Designing a minibinder against an OmpA family protein

The site on this OmpA family protein, from an Alphaproteobacteria bacterium, asks a binder to handle several kinds of chemistry at once. A helix exposes nonpolar side chains close to positively charged lysines and an arginine, while a neighbouring strand and loop offer polar backbone groups. Covering such a surface displaces water, and polar groups that lose water generally need new partners. Nothing here has been assayed: the structures and all effects on binding are a model's predictions.

Target sequence: MRRFLLASLLLAVAACAQQPPPPPVAASPPPPPPPPPTTFTVYFDYNSSLLGPAGREVVRLAADAYKAGTPSNVQVTGFADPSGSAGYNQKLSLKRASVVAATLVQDGVPRSSLSVSGDGETTSGGSPGQDRRVDIVLGGPPSAPSS

Starting minibinder, 94 residues: GEKELKLKLEYQEGDKEKEKEVTLTVNEEEYARLVELKRLIDEAAEEGSSESADYMSQLFDFLAEKLPGLTEGQIYAAIIEIMEQLEEEEEAAQ

Co-folded model of the target and the binder:
């Protein structure tokens, strides 16, 4: 009868598999921090590349997240809304990205980890106020050789 | 033949906007490299290529070496000014 063998085996395994519970602990390790966010966005006023207090705080949080994770590439991409000329907006987007990149380095991100570009005018934010931005993406693909 | 580029740097320290003027002195080979890096950055950006960031890093390293004592923010401001001046020369030559 197969049922007799299963019952005996289960009781024996349960009895031997238990370790004494650890004593109540005076020094538990702190819980691990939550996983850091991988994307941060800094917004800018119309025709501006000035990093205000809110933007500076976002950059600080991005730098902290970088230092809390495994060191990796950081993509810094600037954008402008579509008002004005494409050439002007290309320059403005690059200036925004550069201000954010400089601030990331000041906050402890190695410059060698930064990939900085300006992608010019966009509508991807869904409104002019959301188009005027810099995206900071942690852990994007490294600057691997293309081929 | 050396060439001097006068760069008006507009940058931010803390919550203050600042300006500084510096002079970049380059020989013919270095000037040609600046022109090529500017072209490569613009071309890569138009194509959405990640290589734009590699060319930006090369330009940054060049300027950090030629203009010692500038902060990273000042070097990025120098990049933007150089690209603007080279764009104006390119448009004038067309």
């Amino acid at each position: 009868m197969r049922r007799f063998l299963l019952a005996s085996l289960l009781l024996a395994v349960a009895a031997c598999a238990q370790q004494p519970p650890p004593p109540p602990v005076a020094a538990s390790p702190p819980p691990p921090p939550p996983p850091p966010p991988t994307t941060f966005t800094v917004y800018f006023d119309y025709n501006s590349s000035l990093l205000g207090p809110a933007g500076r705080e976002v950059v600080r949080l991005a730098a902290d997240a970088y230092k809390a994770g495994t060191p990796s590439n950081v993509q810094v991409t600037g954008f402008a809304d579509p008002s004005g000329s494409a050439g002007y907006n290309q320059k403005l987007s690059l200036k925004r990205a550069s201000v954010v990149a400089a601030t990331l380095v000041q906050d402890g991100v190695p410059r060698s980890s930064l990939s900085v570009s300006g992608d010019g005018e966009t509508t991807s934010g869904g409104s002019p106020g959301q188009d005027r931005r810099v995206d900071i993406v942690l852990g994007g693909p490294p600057s691997a050789p293309s081929s | 033949g050396e060439k001097e580029l006068k760069l008006k740097l507009e940058y931010q320290e803390g919550d203050k906007e600042k300006e500084k003027e510096v002079t970049l002195t380059v020989n013919e080979e270095e000037y040609a490299r600046l022109v090529e890096l500017k072209r490569l950055i613009d071309e890569a950006a138009e194509e959405g290529s990640s290589e734009s960031a590699d060319y930006m890093s090369q330009l940054f390293d060049f300027l950090a070496e030629k203009l010692p004592g500038l902060t990273e923010g000042q070097i990025y401001a120098a990049i933007i000014e150089i690209m603007e001046q080279l764009e104006e020369e390119e448009e004038a030559a067309q």

At the start, the binder's third helix lays E72, Y76, I80, M83 and E84 along the target helix spanning K91 to V105. On its second helix, A53 meets target S115 and V116, M56 meets target L94, and S57, F60 and D61 gather around target R111. From the binder's strands, E10 pairs with target K95, while Q12 and E17 reach the target loop at L50 and L51. Each variant is compared with its parent, the best design so far, and all substitutions are in the binder.

A53E with D61P gives a predicted loss. Binder A53 fits against target S115 and V116, whereas glutamate only grazes that strand. Proline removes the salt bridge from binder D61 to target R111 and may also strain the second helix. Either substitution could be responsible, and a new contact between binder A45 and target Q90 does not compensate.

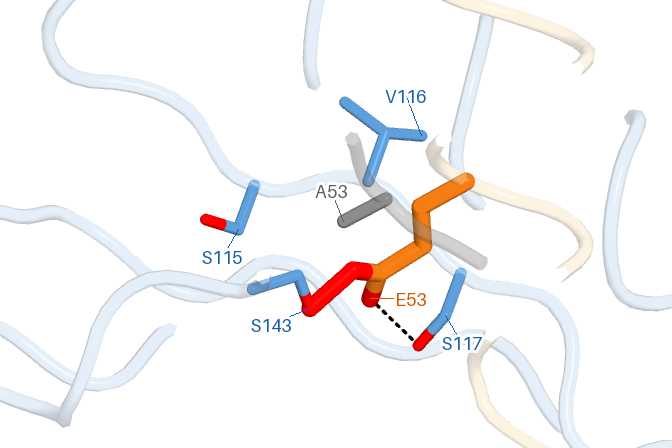
A53E beside target S115, V116 and S117, with the old side chain gray, the new one orange and target residues blue. These views use one predicted model apiece and draw its polar contacts as dashes; the discussion ignores those that don't recur across predictions.

I80F, in the third helix, brings a predicted loss. Isoleucine rests on target L94 and K95; phenylalanine keeps K95 but trades L94 for K91. The branched aliphatic side chain probably fits the leucine better than a large, flat ring can.

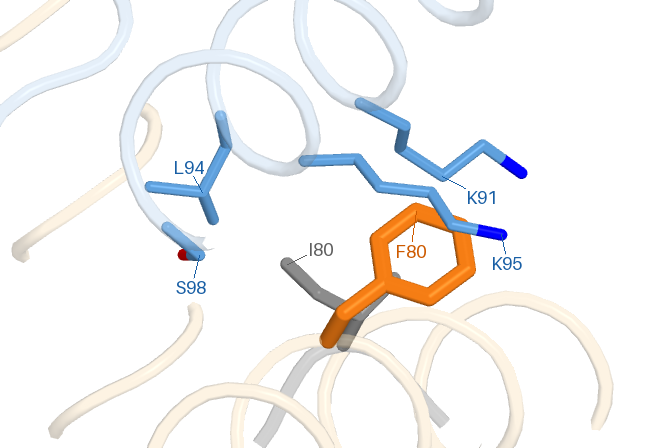
I80F with target K91, L94 and K95.

For Q12F, in the first strand, the prediction is a loss. Glutamine lies against target L51 and hydrogen-bonds to its backbone. Phenylalanine finds target L50 and V99 instead but cannot form that bond, which suggests that nonpolar contact is an inadequate replacement here.

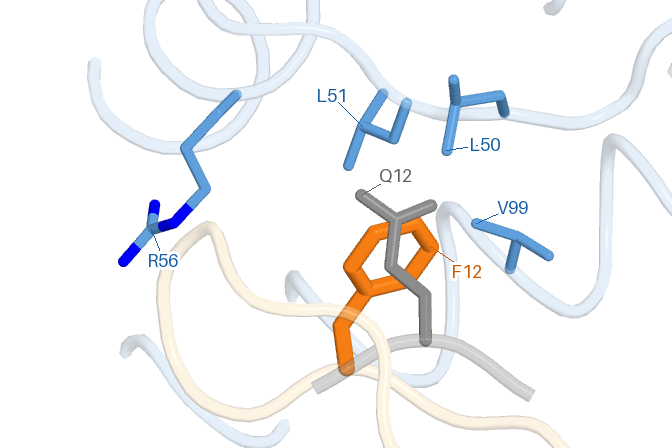
Q12F with target L50, L51 and V99.

Combining Q12R with D54N leads to a predicted loss. In the parent, binder Q12 bonds to the backbone of target L51, and binder D54 only brushes target S143. The variant cannot be placed reliably on the target, so there are no trustworthy new contacts to explain the result.

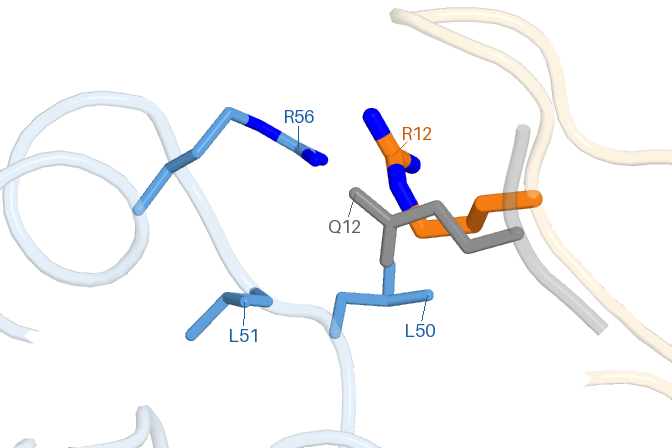
Q12R laid onto the parent's pose, near target L50, L51 and R56.

A53P with M56Q, both in the second helix, is a predicted loss. The proline keeps target S115 and exchanges V116 for S117. Where methionine sits against target L94, glutamine makes only glancing contacts with that leucine and the nearby strand. Looser packing or proline's constraint on the backbone could account for this.

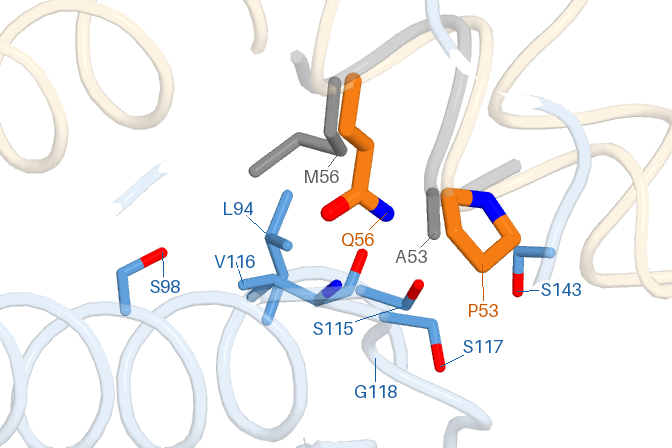
A53P and M56Q with target L94, S115, V116 and S117.

S52A with E72I leaves predicted binding essentially unchanged. Binder position 52 stays at the fringe of the target strand, and isoleucine adds target A102 to the V105 contact that glutamate makes. Elsewhere, binder S57 loses its hydrogen bond to target R111, and binder Y76 loses target A102. These effects may cancel, and the parent stays.

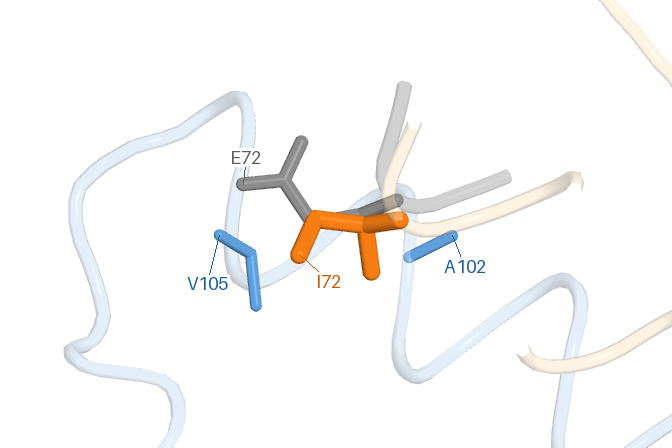
E72I with target A102 and V105.

A predicted loss follows from A53L with M56S. The parent's alanine fits against target S115 and V116 and its methionine covers target L94, but the variant has no dependable binding arrangement. Crowding at one position and lost nonpolar surface at the other are both plausible, though neither is demonstrated.

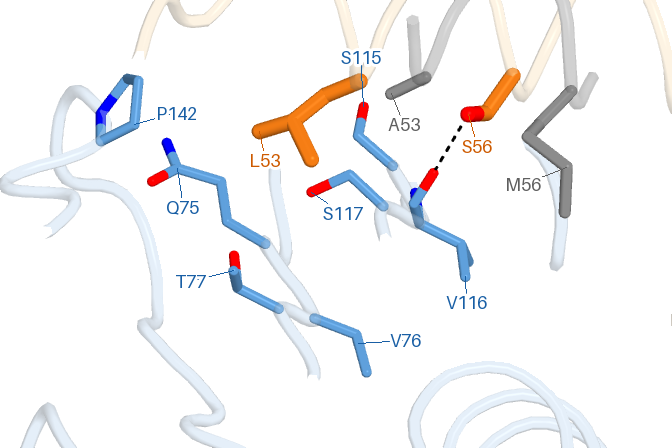
A53L and M56S with target residues including S115, V116 and S117.

D54Q with Y76R produces a large predicted loss. Binder D54 is peripheral, whereas binder Y76 spreads over target S98, A101 and A102. Putting a charge on this small, mostly nonpolar patch is the likelier cause, but the substitutions come together and the variant's placement is too uncertain to confirm it.

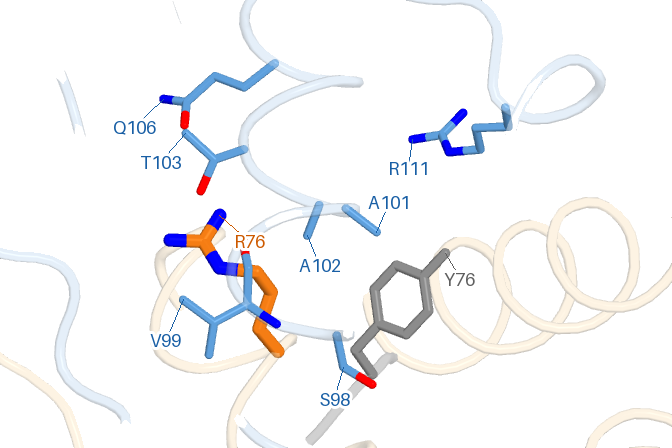
Y76R with target S98, A101 and A102.

D15E with K16E yields a predicted gain, and this variant becomes the parent. Binder position 15, in a loop, moves from skimming target R56 to skimming target P53, while position 16 has no lasting contact before or after. The contacts do not explain the gain, although a more negative binder may suit this positively charged site.

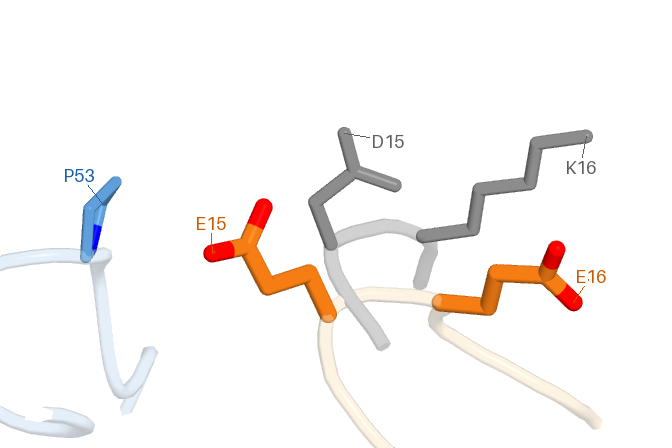
D15E and K16E with target P53.

E72V gives a large predicted gain and is carried forward. In the parent, the glutamate lies against target V105 and R111. Valine settles on target A102 and V105, and binder D54 gains contact with target S143. A compact nonpolar side chain probably covers this patch without the cost of stripping water from a charge. Isoleucine reaches the same pair with no net benefit, but it comes with S52A in an earlier parent, so size alone may not be the difference.

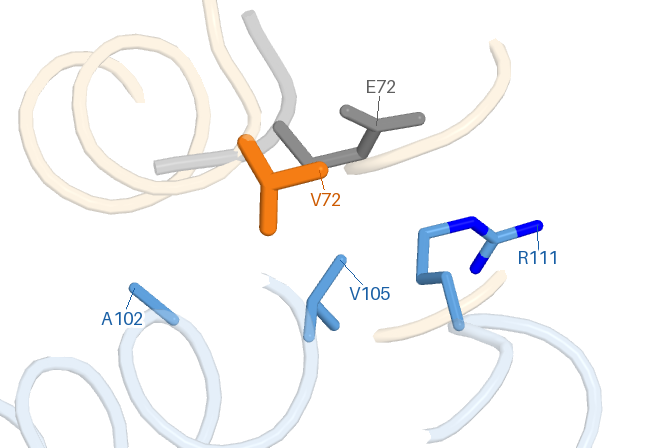
E72V with target A102, V105 and R111.

Pairing E17D with A45S results in a predicted loss. In the first helix, serine turns alanine's faint contacts into hydrogen bonds with target Q90 and the backbone of G118. However, the shorter aspartate largely withdraws from target L50, and binder D54 loses its packing with target S143. New hydrogen bonds need not improve a design, perhaps because they replace bonds to water.

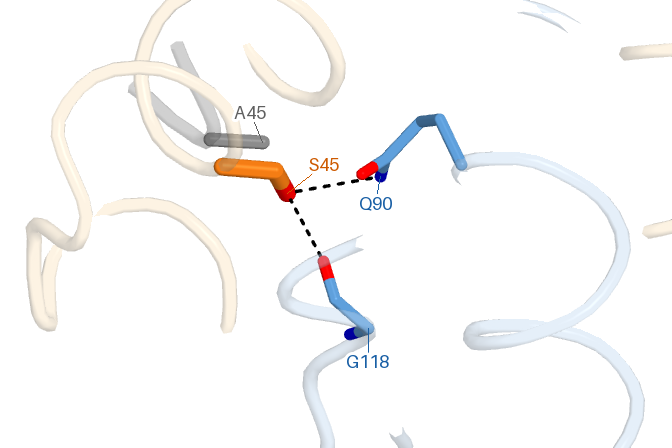
A45S with target Q90 and G118.

A53V with Y76M comes out as a predicted loss. The binder adopts a different pose: position 53 moves from target S115 to S98, A101, R111 and V116, taking over much of the surface that binder Y76 covers in the parent. Methionine ends up on target V99. Either the added bulk or the missing ring could drive this rearrangement.

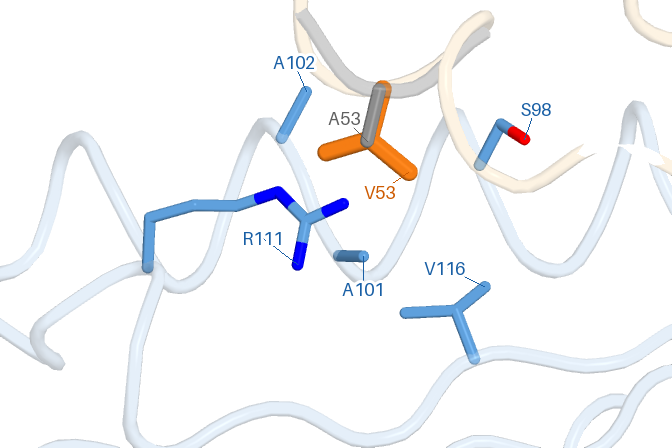
A53V with target S98, A101, R111 and V116, with the parent laid onto the new pose.

With E17N, in the second strand, the model predicts a loss. Glutamate rests on target L50, which asparagine hardly reaches, and closer contact between binder E15 and target P53 does not make up for it. Aspartate retreats in the same way despite keeping the charge, so length seems to matter for this contact.

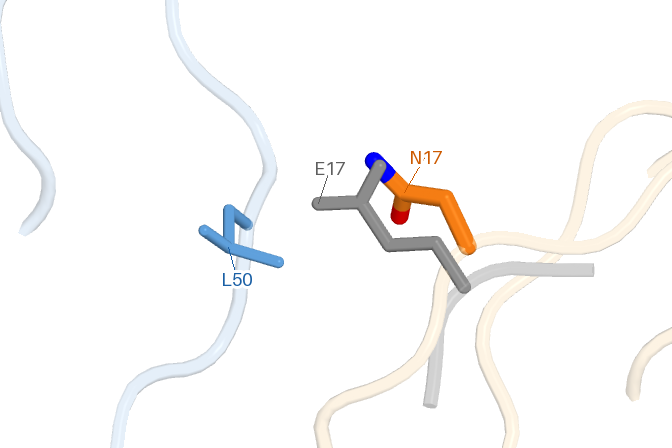
E17N with target L50.

S50P with G73A brings a predicted gain, and both pass into the parent. Proline gives up serine's marginal contact with target S143, and binder D54 also loosens from that residue. Alanine, like glycine, skims target A102, and it now grazes Q106 too. These contacts explain little. Proline early in a helix and alanine in place of a helical glycine might each steady the binder's fold.

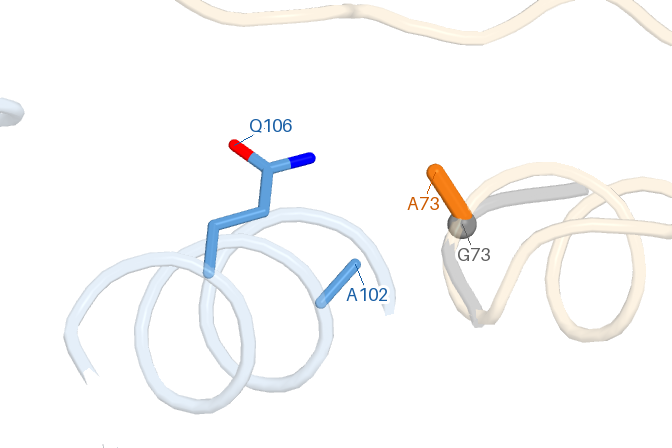
G73A with target A102 and Q106.

M56Q on its own causes a large predicted loss. The side chain leaves target L94 for V116, with no hydrogen bond to show for the move. The likely cost is giving up a nonpolar match while bringing an unpartnered amide into the interface.

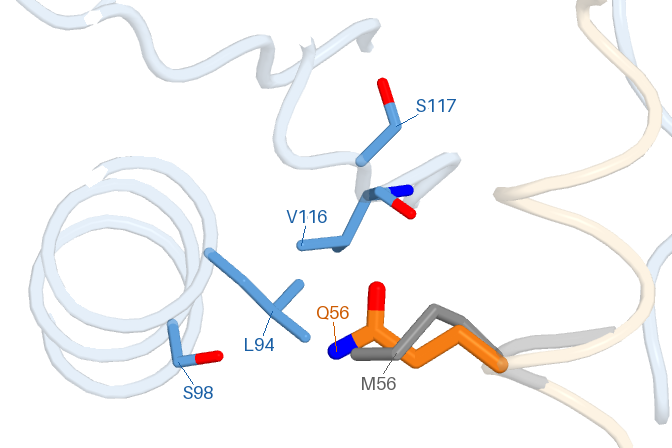
M56Q with target L94 and V116.

D54K with M56Q amounts to a predicted loss. Glutamine again exchanges target L94 for V116, and lysine holds no consistent contact where aspartate brushes target S143 and A144. The amide still appears to lack a partner.

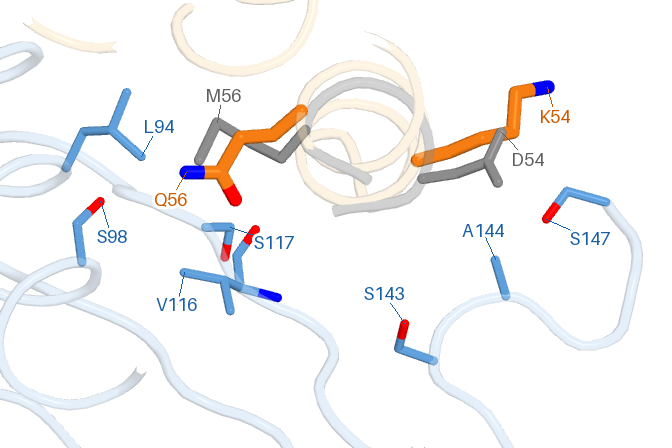
M56Q and D54K with target L94, V116, S143 and A144.

S52L with M56Q gives a predicted gain, and both are kept. Where serine only skims target V116 and S117, leucine sits against target S115. The pose shifts, and glutamine, again leaving target L94, now both contacts V116 and hydrogen-bonds to its backbone. Binder E10 and E81 gain salt bridges with target K95 and K91 respectively, binder A53 moves its packing from target S115 to L114, and binder Y76 releases target S98 and V116. Since M56Q alone is a large predicted loss in the same parent, S52L makes the difference, plausibly by seating the helix where the amide finds a partner. Whether leucine would help without glutamine is untested.

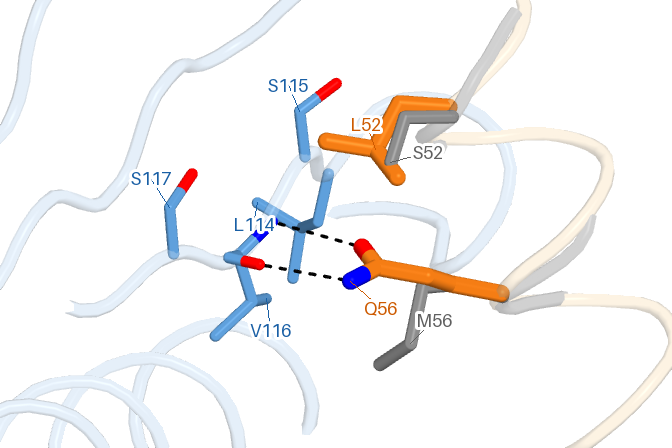
M56Q and S52L with target L114, S115 and V116, with the parent laid onto the new pose.

This variant is the best design overall, carrying D15E, K16E, S50P, S52L, M56Q, E72V and G73A. It represents a large predicted gain over the start, and its interface is modelled with confidence.

Final sequence: GEKELKLKLEYQEGEEEKEKEVTLTVNEEEYARLVELKRLIDEAAEEGSPELADYQSQLFDFLAEKLPGLTVAQIYAAIIEIMEQLEEEEEAAQ

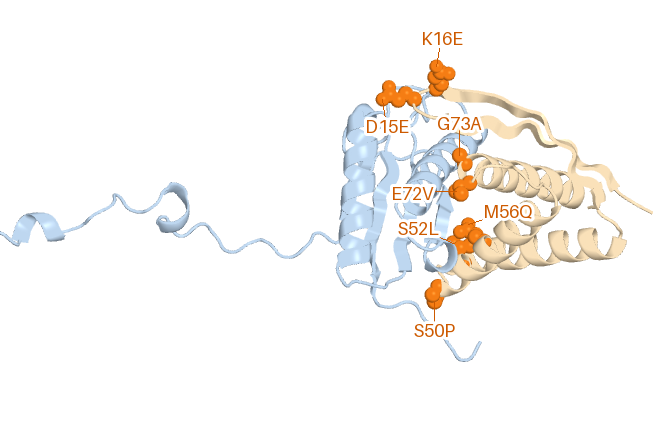
The final complex, with the target pale blue, the binder pale orange and side chains that differ from the start as orange spheres.

Along the target helix, the predictions favor well-fitted nonpolar contact: binder V72 on target A102 and V105, the ring of binder Y76 over target A101 and A102, and aliphatic binder I80 against target L94. Acidic side chains border this patch, with binder E10 pairing with target K95, binder E81 and E84 with target K91, and binder D61 with target R111, which binder S57 and F60 also contact. None of these salt bridges is tested in isolation. At the target loop, the preference is for binder Q12, which bonds to the backbone of target L51, and binder E17, which is long enough to reach target L50.

Along the target strand, the predictions favor a small alanine at binder position 53, with either methionine at 56 or glutamine accompanied by leucine at 52. The binder pairs E15 with E16 and P50 with A73 are worth keeping, though their roles are uncertain. The predictions argue against phenylalanine at binder positions 12 and 80, a shorter side chain at 17, and glutamine at 56 without that leucine. Replacing binder A53, D61 or Y76 also looks risky, on the weaker evidence of paired substitutions.